Target, mRNA interferase: MRRGEIWTVDLNPVRGSEADKRERPAVIVSGDGRNKASERTGRGVLTVVPLTSDVTRVLDFQVLVAATPRNGLAVDSKARAEQIRAVDVGRLGRRLGTLTPQEAAALDEALLVHLALV

Starting minibinder: HRTKEERAERRIDRLERRLERRARRRPSLRTFARLAQVASIRASLEENGEPSPAALRVLDQIEDFLDQ

In silico complex, binder last:
């Protein structure tokens, strides 16, 4: 688990609901120290930015992520920095791939805009 | 008689130059974010050979940003 990797994540608000799993691709944005510790122990919290296939409008705090074999996405998606959230490591499913360096840099800028960081 | 890729690259070049000029005159996080989006779209175009409809819409949104 590393920053910039795309994983499936169970974003269902009700944990343990078997009838309506809402697995979504998401980008890991927490630091790799946290990521490695949580992966090793199977416990802890990571921070992710969800991806959605609704790419009608991509705002300046969002990033278009093209579907490629490298990133494992089935369709073009956008990363929604405004929906950054903490998730328990147990909600991570499988690794789909990784962002390009340009996409990761764009996501860094999107996070700065959303969080109003100078 | 340009290809779709060549037309997209020329458009990207023009938008990048406009964004760079704005960044030099009035630096802002929103301008830097749009520059990063342009760089990402250029890399995708070079890999795929033509712009996706979503990429074209992002370029339209950047143009609107610059026209303000």

All structures and effects on binding described here come from computation, and none has been measured in an experiment.

## Variant 1: R34E

The starting design is the first parent, meaning the best design so far. In its second helix, R34 hydrogen-bonds to the backbone of target V58 and rests against target D60. What does R34E do?

Result: It is predicted to impair binding. E34 makes no lasting contact, and binder Q37 trades its backbone bonds to target L59 and Q62 for one to L64. Glutamate cannot donate arginine's hydrogen bond and is probably repelled by target D60.

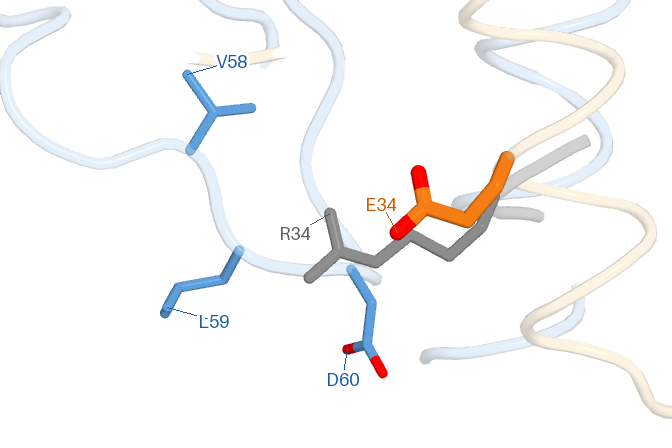
R34E, with the old side chain in gray, the new one in orange, and target V58, L59 and D60 in blue. Only one of the repeated predictions is pictured each time, with dashes for its possible hydrogen bonds; a bond that most other predictions lack is treated as absent in the text.

## Variant 2: Q37V

Binder Q37, in helix 2, hydrogen-bonds to the backbone of target L59 and Q62. How does Q37V fare?

Result: Predicted affinity is far lower, and the binder cannot be placed reliably. Valine is short and has no amide, so it probably leaves those backbone groups without a partner.

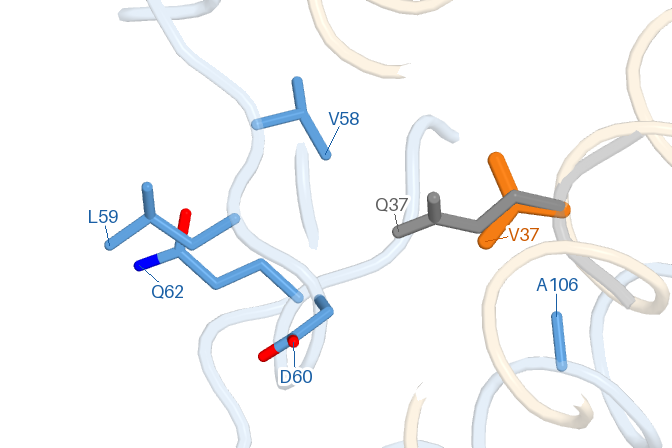
Q37V overlaid on the parent's pose, near target L59, D60 and Q62.

## Variant 3: E47R

Binder E47, late in helix 2, forms a salt bridge with target R70. What follows from E47R?

Result: The replacement is predicted to impair binding severely, leaving the arrangement of the complex uncertain. A likely cause is that two positive charges now meet where opposite charges were paired.

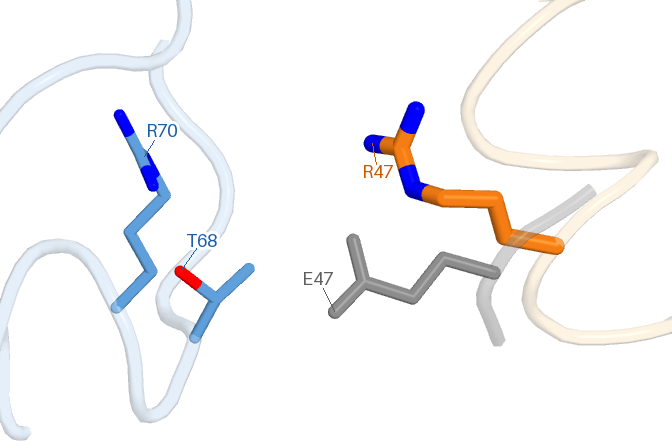
E47R beside target T68 and R70.

## Variant 4: A33F

Binder A33, in helix 2, lies against target E109. How does A33F compare with the parent?

Result: Its predicted affinity is much lower, and no dependable model of the complex emerges. The helix may sit so close to the target here that a methyl group fits but a phenyl ring does not.

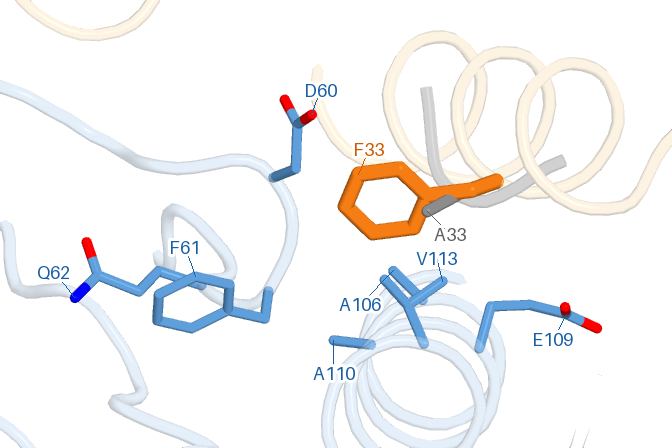
A33F among target residues including D60, F61, E109 and V113.

## Variant 5: A54G

In helix 3, binder A54 touches target V55 and L64. What is the effect of A54G?

Result: Predicted affinity is essentially unchanged, and the parent stays. The G54 backbone bonds to target D76, and binder Q61 gains a bond to the backbone of target T56. Binder L29, A33 and R57 lose contacts with target L112, E109 and V55, respectively. These gains and losses may cancel.

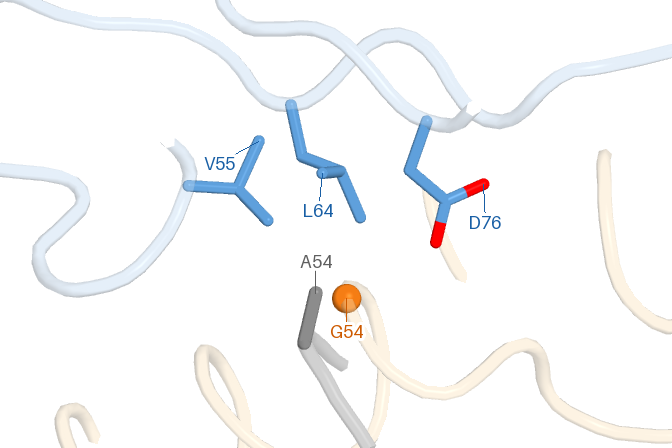
A54G with target V55, L64 and D76.

## Variant 6: A33Y+A55W

Binder A33 rests on target E109, while binder A55, in helix 3, only grazes target L64. What happens with A33Y+A55W?

Result: The pair is predicted to impair binding greatly, and its contacts are too uncertain to describe. Crowding at position 33 would agree with A33F, but the tryptophan's share cannot be separated.

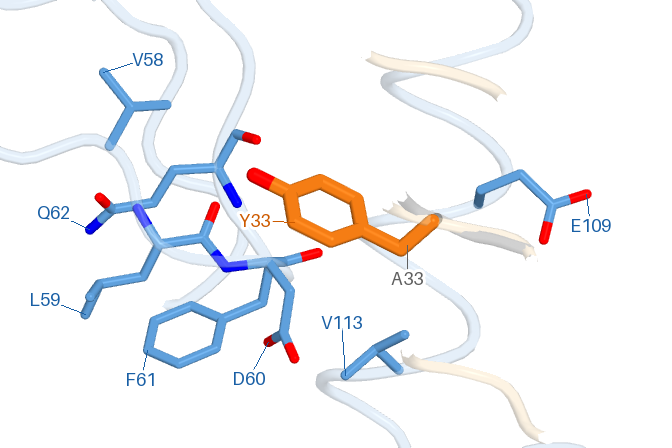
A33Y superimposed on the parent's pose, with target D60, F61, E109 and V113.

## Variant 7: A43Y

Binder A43, in helix 2, sits against target Q102. What does A43Y do to the prediction?

Result: Predicted affinity is far lower, with no trustworthy placement of the binder. Tyrosine probably needs more room than this close approach to the target helix allows.

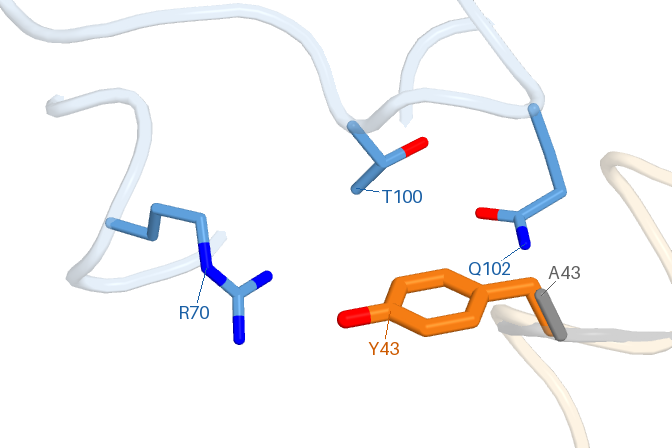
A43Y overlaid on the parent's pose, near target R70, T100 and Q102.

## Variant 8: N48V

Binder N48, toward the end of helix 2, has no persistent contact with the target. How does N48V fare?

Result: It is predicted to improve binding and becomes the parent. V48 makes no lasting contact either, so the contacts do not explain the gain.

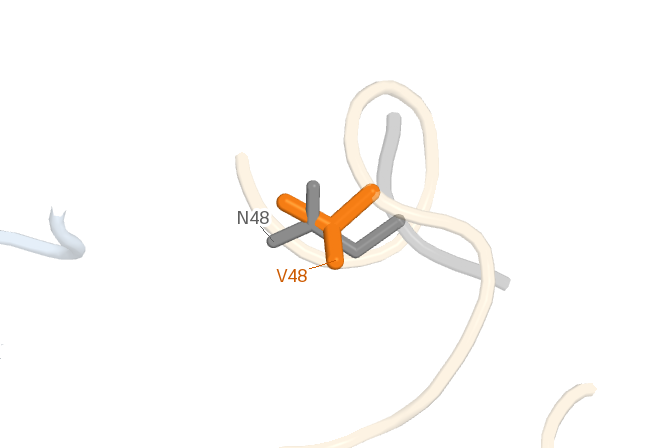
N48V, with no target residue near enough to show.

## Variant 9: R30M+F32M

In helix 2, binder R30 lies against target D60 and forms a salt bridge with it, while binder F32 brushes target E109. What comes of R30M+F32M?

Result: Predicted affinity is much lower. M30 still touches target D60 but forms no salt bridge, M32 remains marginal, and binder L29 adds a contact with target V118. The missing charge pair is a plausible cause, although neither replacement is tested alone.

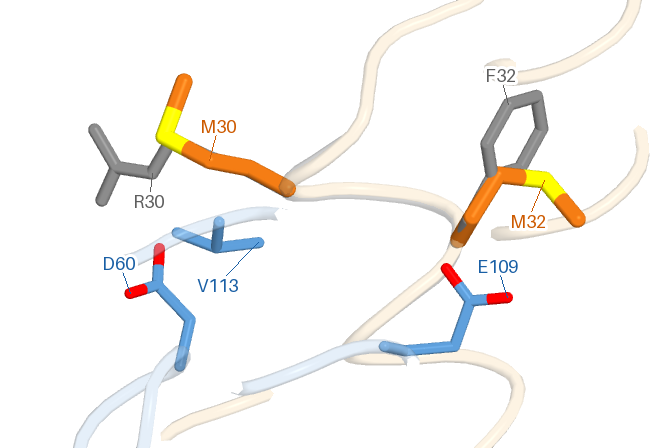
R30M+F32M with target D60, E109 and V113.

## Variant 10: A39R

Binder A39, in helix 2, makes only glancing contact with target Q102. What does A39R do?

Result: It is predicted to improve binding greatly and joins N48V in the parent. R39 still only skims target Q102, while binder L29 gains a contact with target V113. These contacts hardly explain so large an effect. Longer-range attraction to the target's nearby glutamates is one possibility.

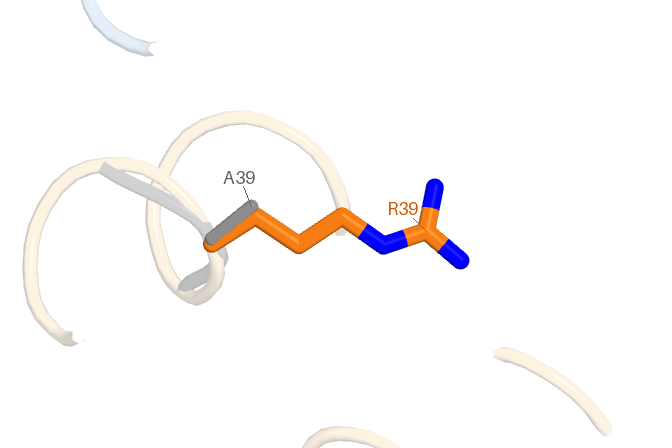
A39R, with no target residue within drawing distance.

## Variant 11: R34Y

Binder R34 bonds to the backbone of target V58 and leans on target D60. How does R34Y compare?

Result: Predicted affinity is far lower. Y34 keeps the D60 contact but loses the hydrogen bond. Binder Q37 again shifts from target L59 and Q62 to L64, binder A33 leaves target D60, and binder E47 picks up target P69. Together with R34E, this suggests that arginine holds the target loop in register with binder Q37.

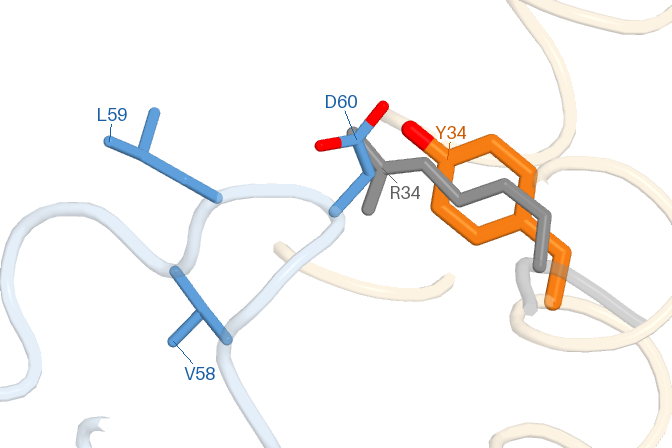
R34Y beside target V58, L59 and D60.

## Variant 12: E47Q+R57Y

Binder E47 touches target T68 and pairs with target R70. Binder R57, in helix 3, bonds to the backbone of target V55 and T56. What is the effect of E47Q+R57Y?

Result: Together they are predicted to impair binding severely. Q47 only grazes target T68, and Y57 lies against target R57. The salt bridge and the backbone bonds are gone, and either loss could contribute.

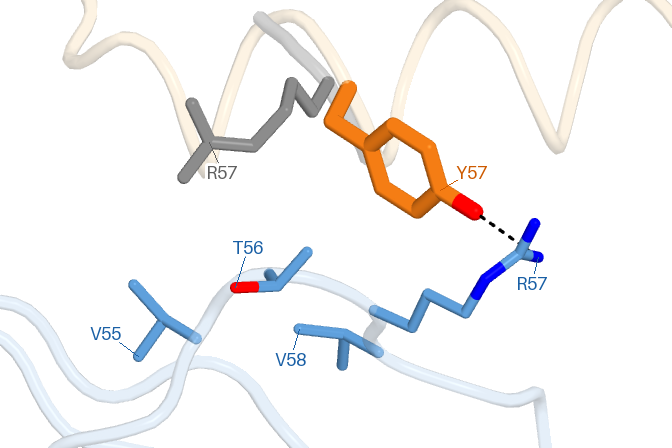
R57Y with target V55, T56, R57 and V58.

## Variant 13: E47R

In the parent carrying N48V+A39R, binder E47 contacts target T68 and bridges to target R70. What does E47R do in this setting?

Result: Predicted affinity is again much lower. R47 finds no stable partner, and binder S40 loses its contact with target E103. Every variant lacking E47 fares poorly, which suggests that negative charge matters opposite target R70.

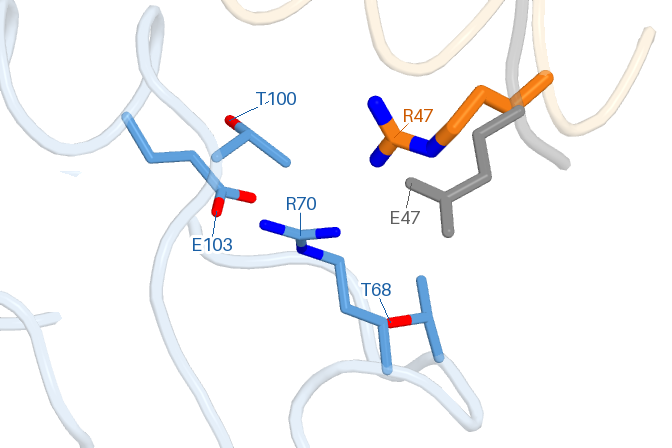
E47R near target T68, R70, T100 and E103.

## Variant 14: R39Q

Binder R39 makes only faint contact with target Q102. How does R39Q fare?

Result: It is predicted to impair binding, so R39 stays. Glutamine touches target Q102 just as lightly, and the contacts offer no explanation. Arginine's advantage over both alanine and glutamine would fit a role for positive charge.

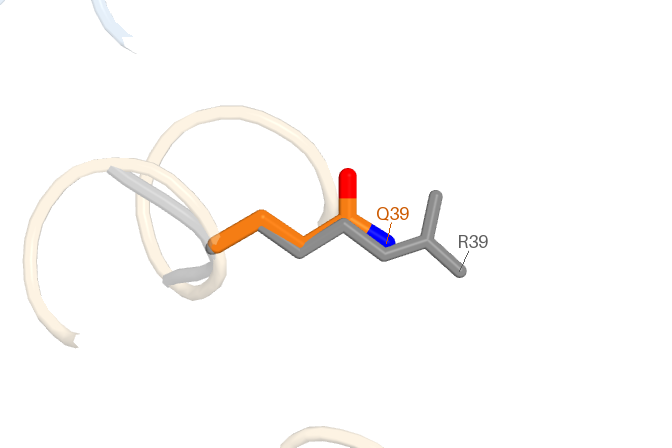
R39Q, with no target residue close enough to appear.

## Variant 15: A54R

Binder A54 nestles against target V55 and L64. What follows from A54R?

Result: Predicted affinity is far lower, and the binder's position is unresolved. Since glycine is tolerated, the likely problem is fitting a long, charged side chain into a tight and largely nonpolar spot.

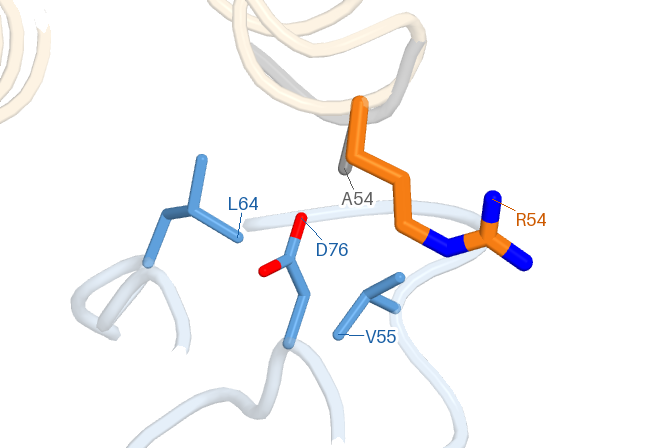
A54R with target V55, L64 and D76.

## Variant 16: F32R+A55M

Binder F32 and A55 only just reach target E109 and L64, respectively. What happens with F32R+A55M?

Result: Predicted affinity is higher, and both replacements enter the parent. R32 lies against target E109 and forms a salt bridge with it, while M55 settles onto target L64. Binder R57 loses its backbone bonds to target V55 and T56. The new charge pair and hydrophobic contact may both help, but neither can be credited alone.

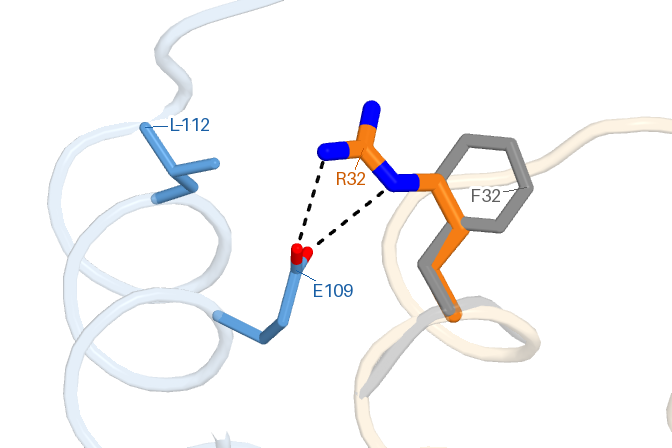
F32R beside target E109 and L112.

## Variant 17: Q37L+S44A

Binder Q37 bonds to the backbone of target L59 and Q62, and binder S44, also in helix 2, bonds to target E103. How does Q37L+S44A compare?

Result: It is predicted to impair binding greatly, and no reliable complex is obtained. Neither new side chain can form hydrogen bonds. Q37V suggests that losing the amide could be enough, though S44A may add to the cost.

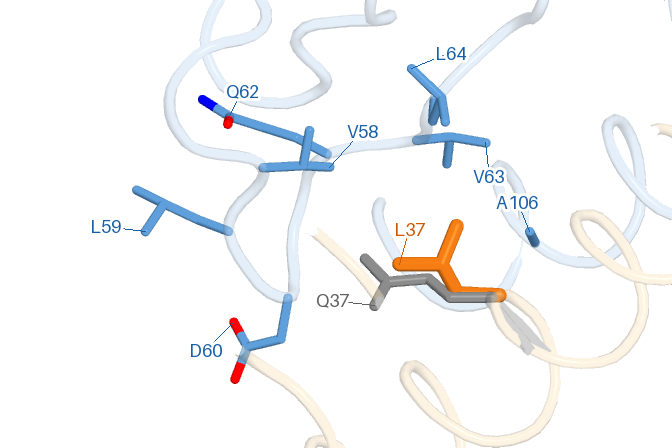
Q37L superimposed on the parent's pose, near target L59, D60, Q62 and L64.

## Variant 18: Q61M

Binder Q61, in helix 3, bonds to the backbone of target T56 and V58 and touches target R57. What does Q61M do?

Result: Predicted affinity is lower. M61 keeps the contact with target R57 but loses the hydrogen bonds, so similar length apparently cannot stand in for the amide.

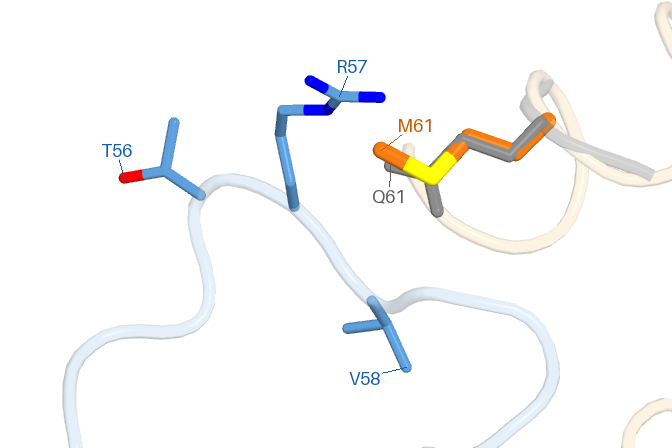
Q61M with target T56, R57 and V58.

## Variant 19: R30N

Binder R30 rests on target D60 and forms a salt bridge with it. What is the effect of R30N?

Result: The replacement is predicted to impair binding. N30 still touches target D60 and hydrogen-bonds to it, but a neutral amide probably attracts the carboxylate less strongly than arginine does.

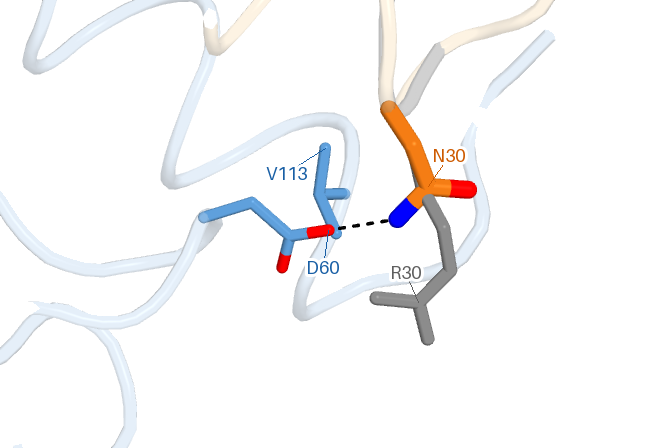
R30N near target D60 and V113.

## The final design

The best design is variant 16, which carries F32R+A39R+N48V+A55M. Its predicted affinity is far higher than that of the starting design, and its interface is modelled with confidence.

Final sequence: HRTKEERAERRIDRLERRLERRARRRPSLRTRARLAQVRSIRASLEEVGEPSPAMLRVLDQIEDFLDQ

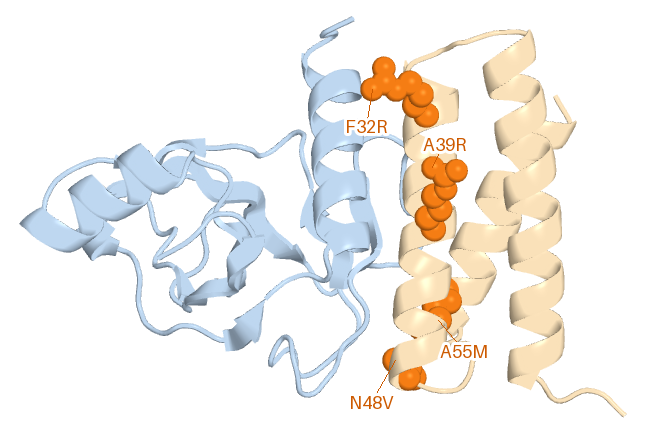
The final complex, with the target in pale blue, the binder in pale orange, and side chains that differ from the start as orange spheres.

## What this target wants from a binder

The predictions favor an interface carried by binder helices 2 and 3, with charges that complement the target: arginine at 30 for target D60 and glutamate at 47 for target R70. They also favor side chains that hydrogen-bond to the target backbone between T56 and Q62, namely binder R34, Q37 and Q61.

Where the binder comes close, small residues are preferred: alanine at 33 and 43, and alanine or glycine at 54. Nonpolar contacts come from binder L29, against target L112, V113 and V118, and from binder V58, against target V58 and L64. Arginine at 32 and methionine at 55, facing target E109 and L64, are favored as a pair. Arginine at 39 and valine at 48 also raise predicted affinity, for reasons the contacts leave open.

The predictions argue against bulky side chains at 33, 43 and 54, against removing or reversing the charges at 30, 34 and 47, and against nonpolar replacements for the glutamines at 37 and 61.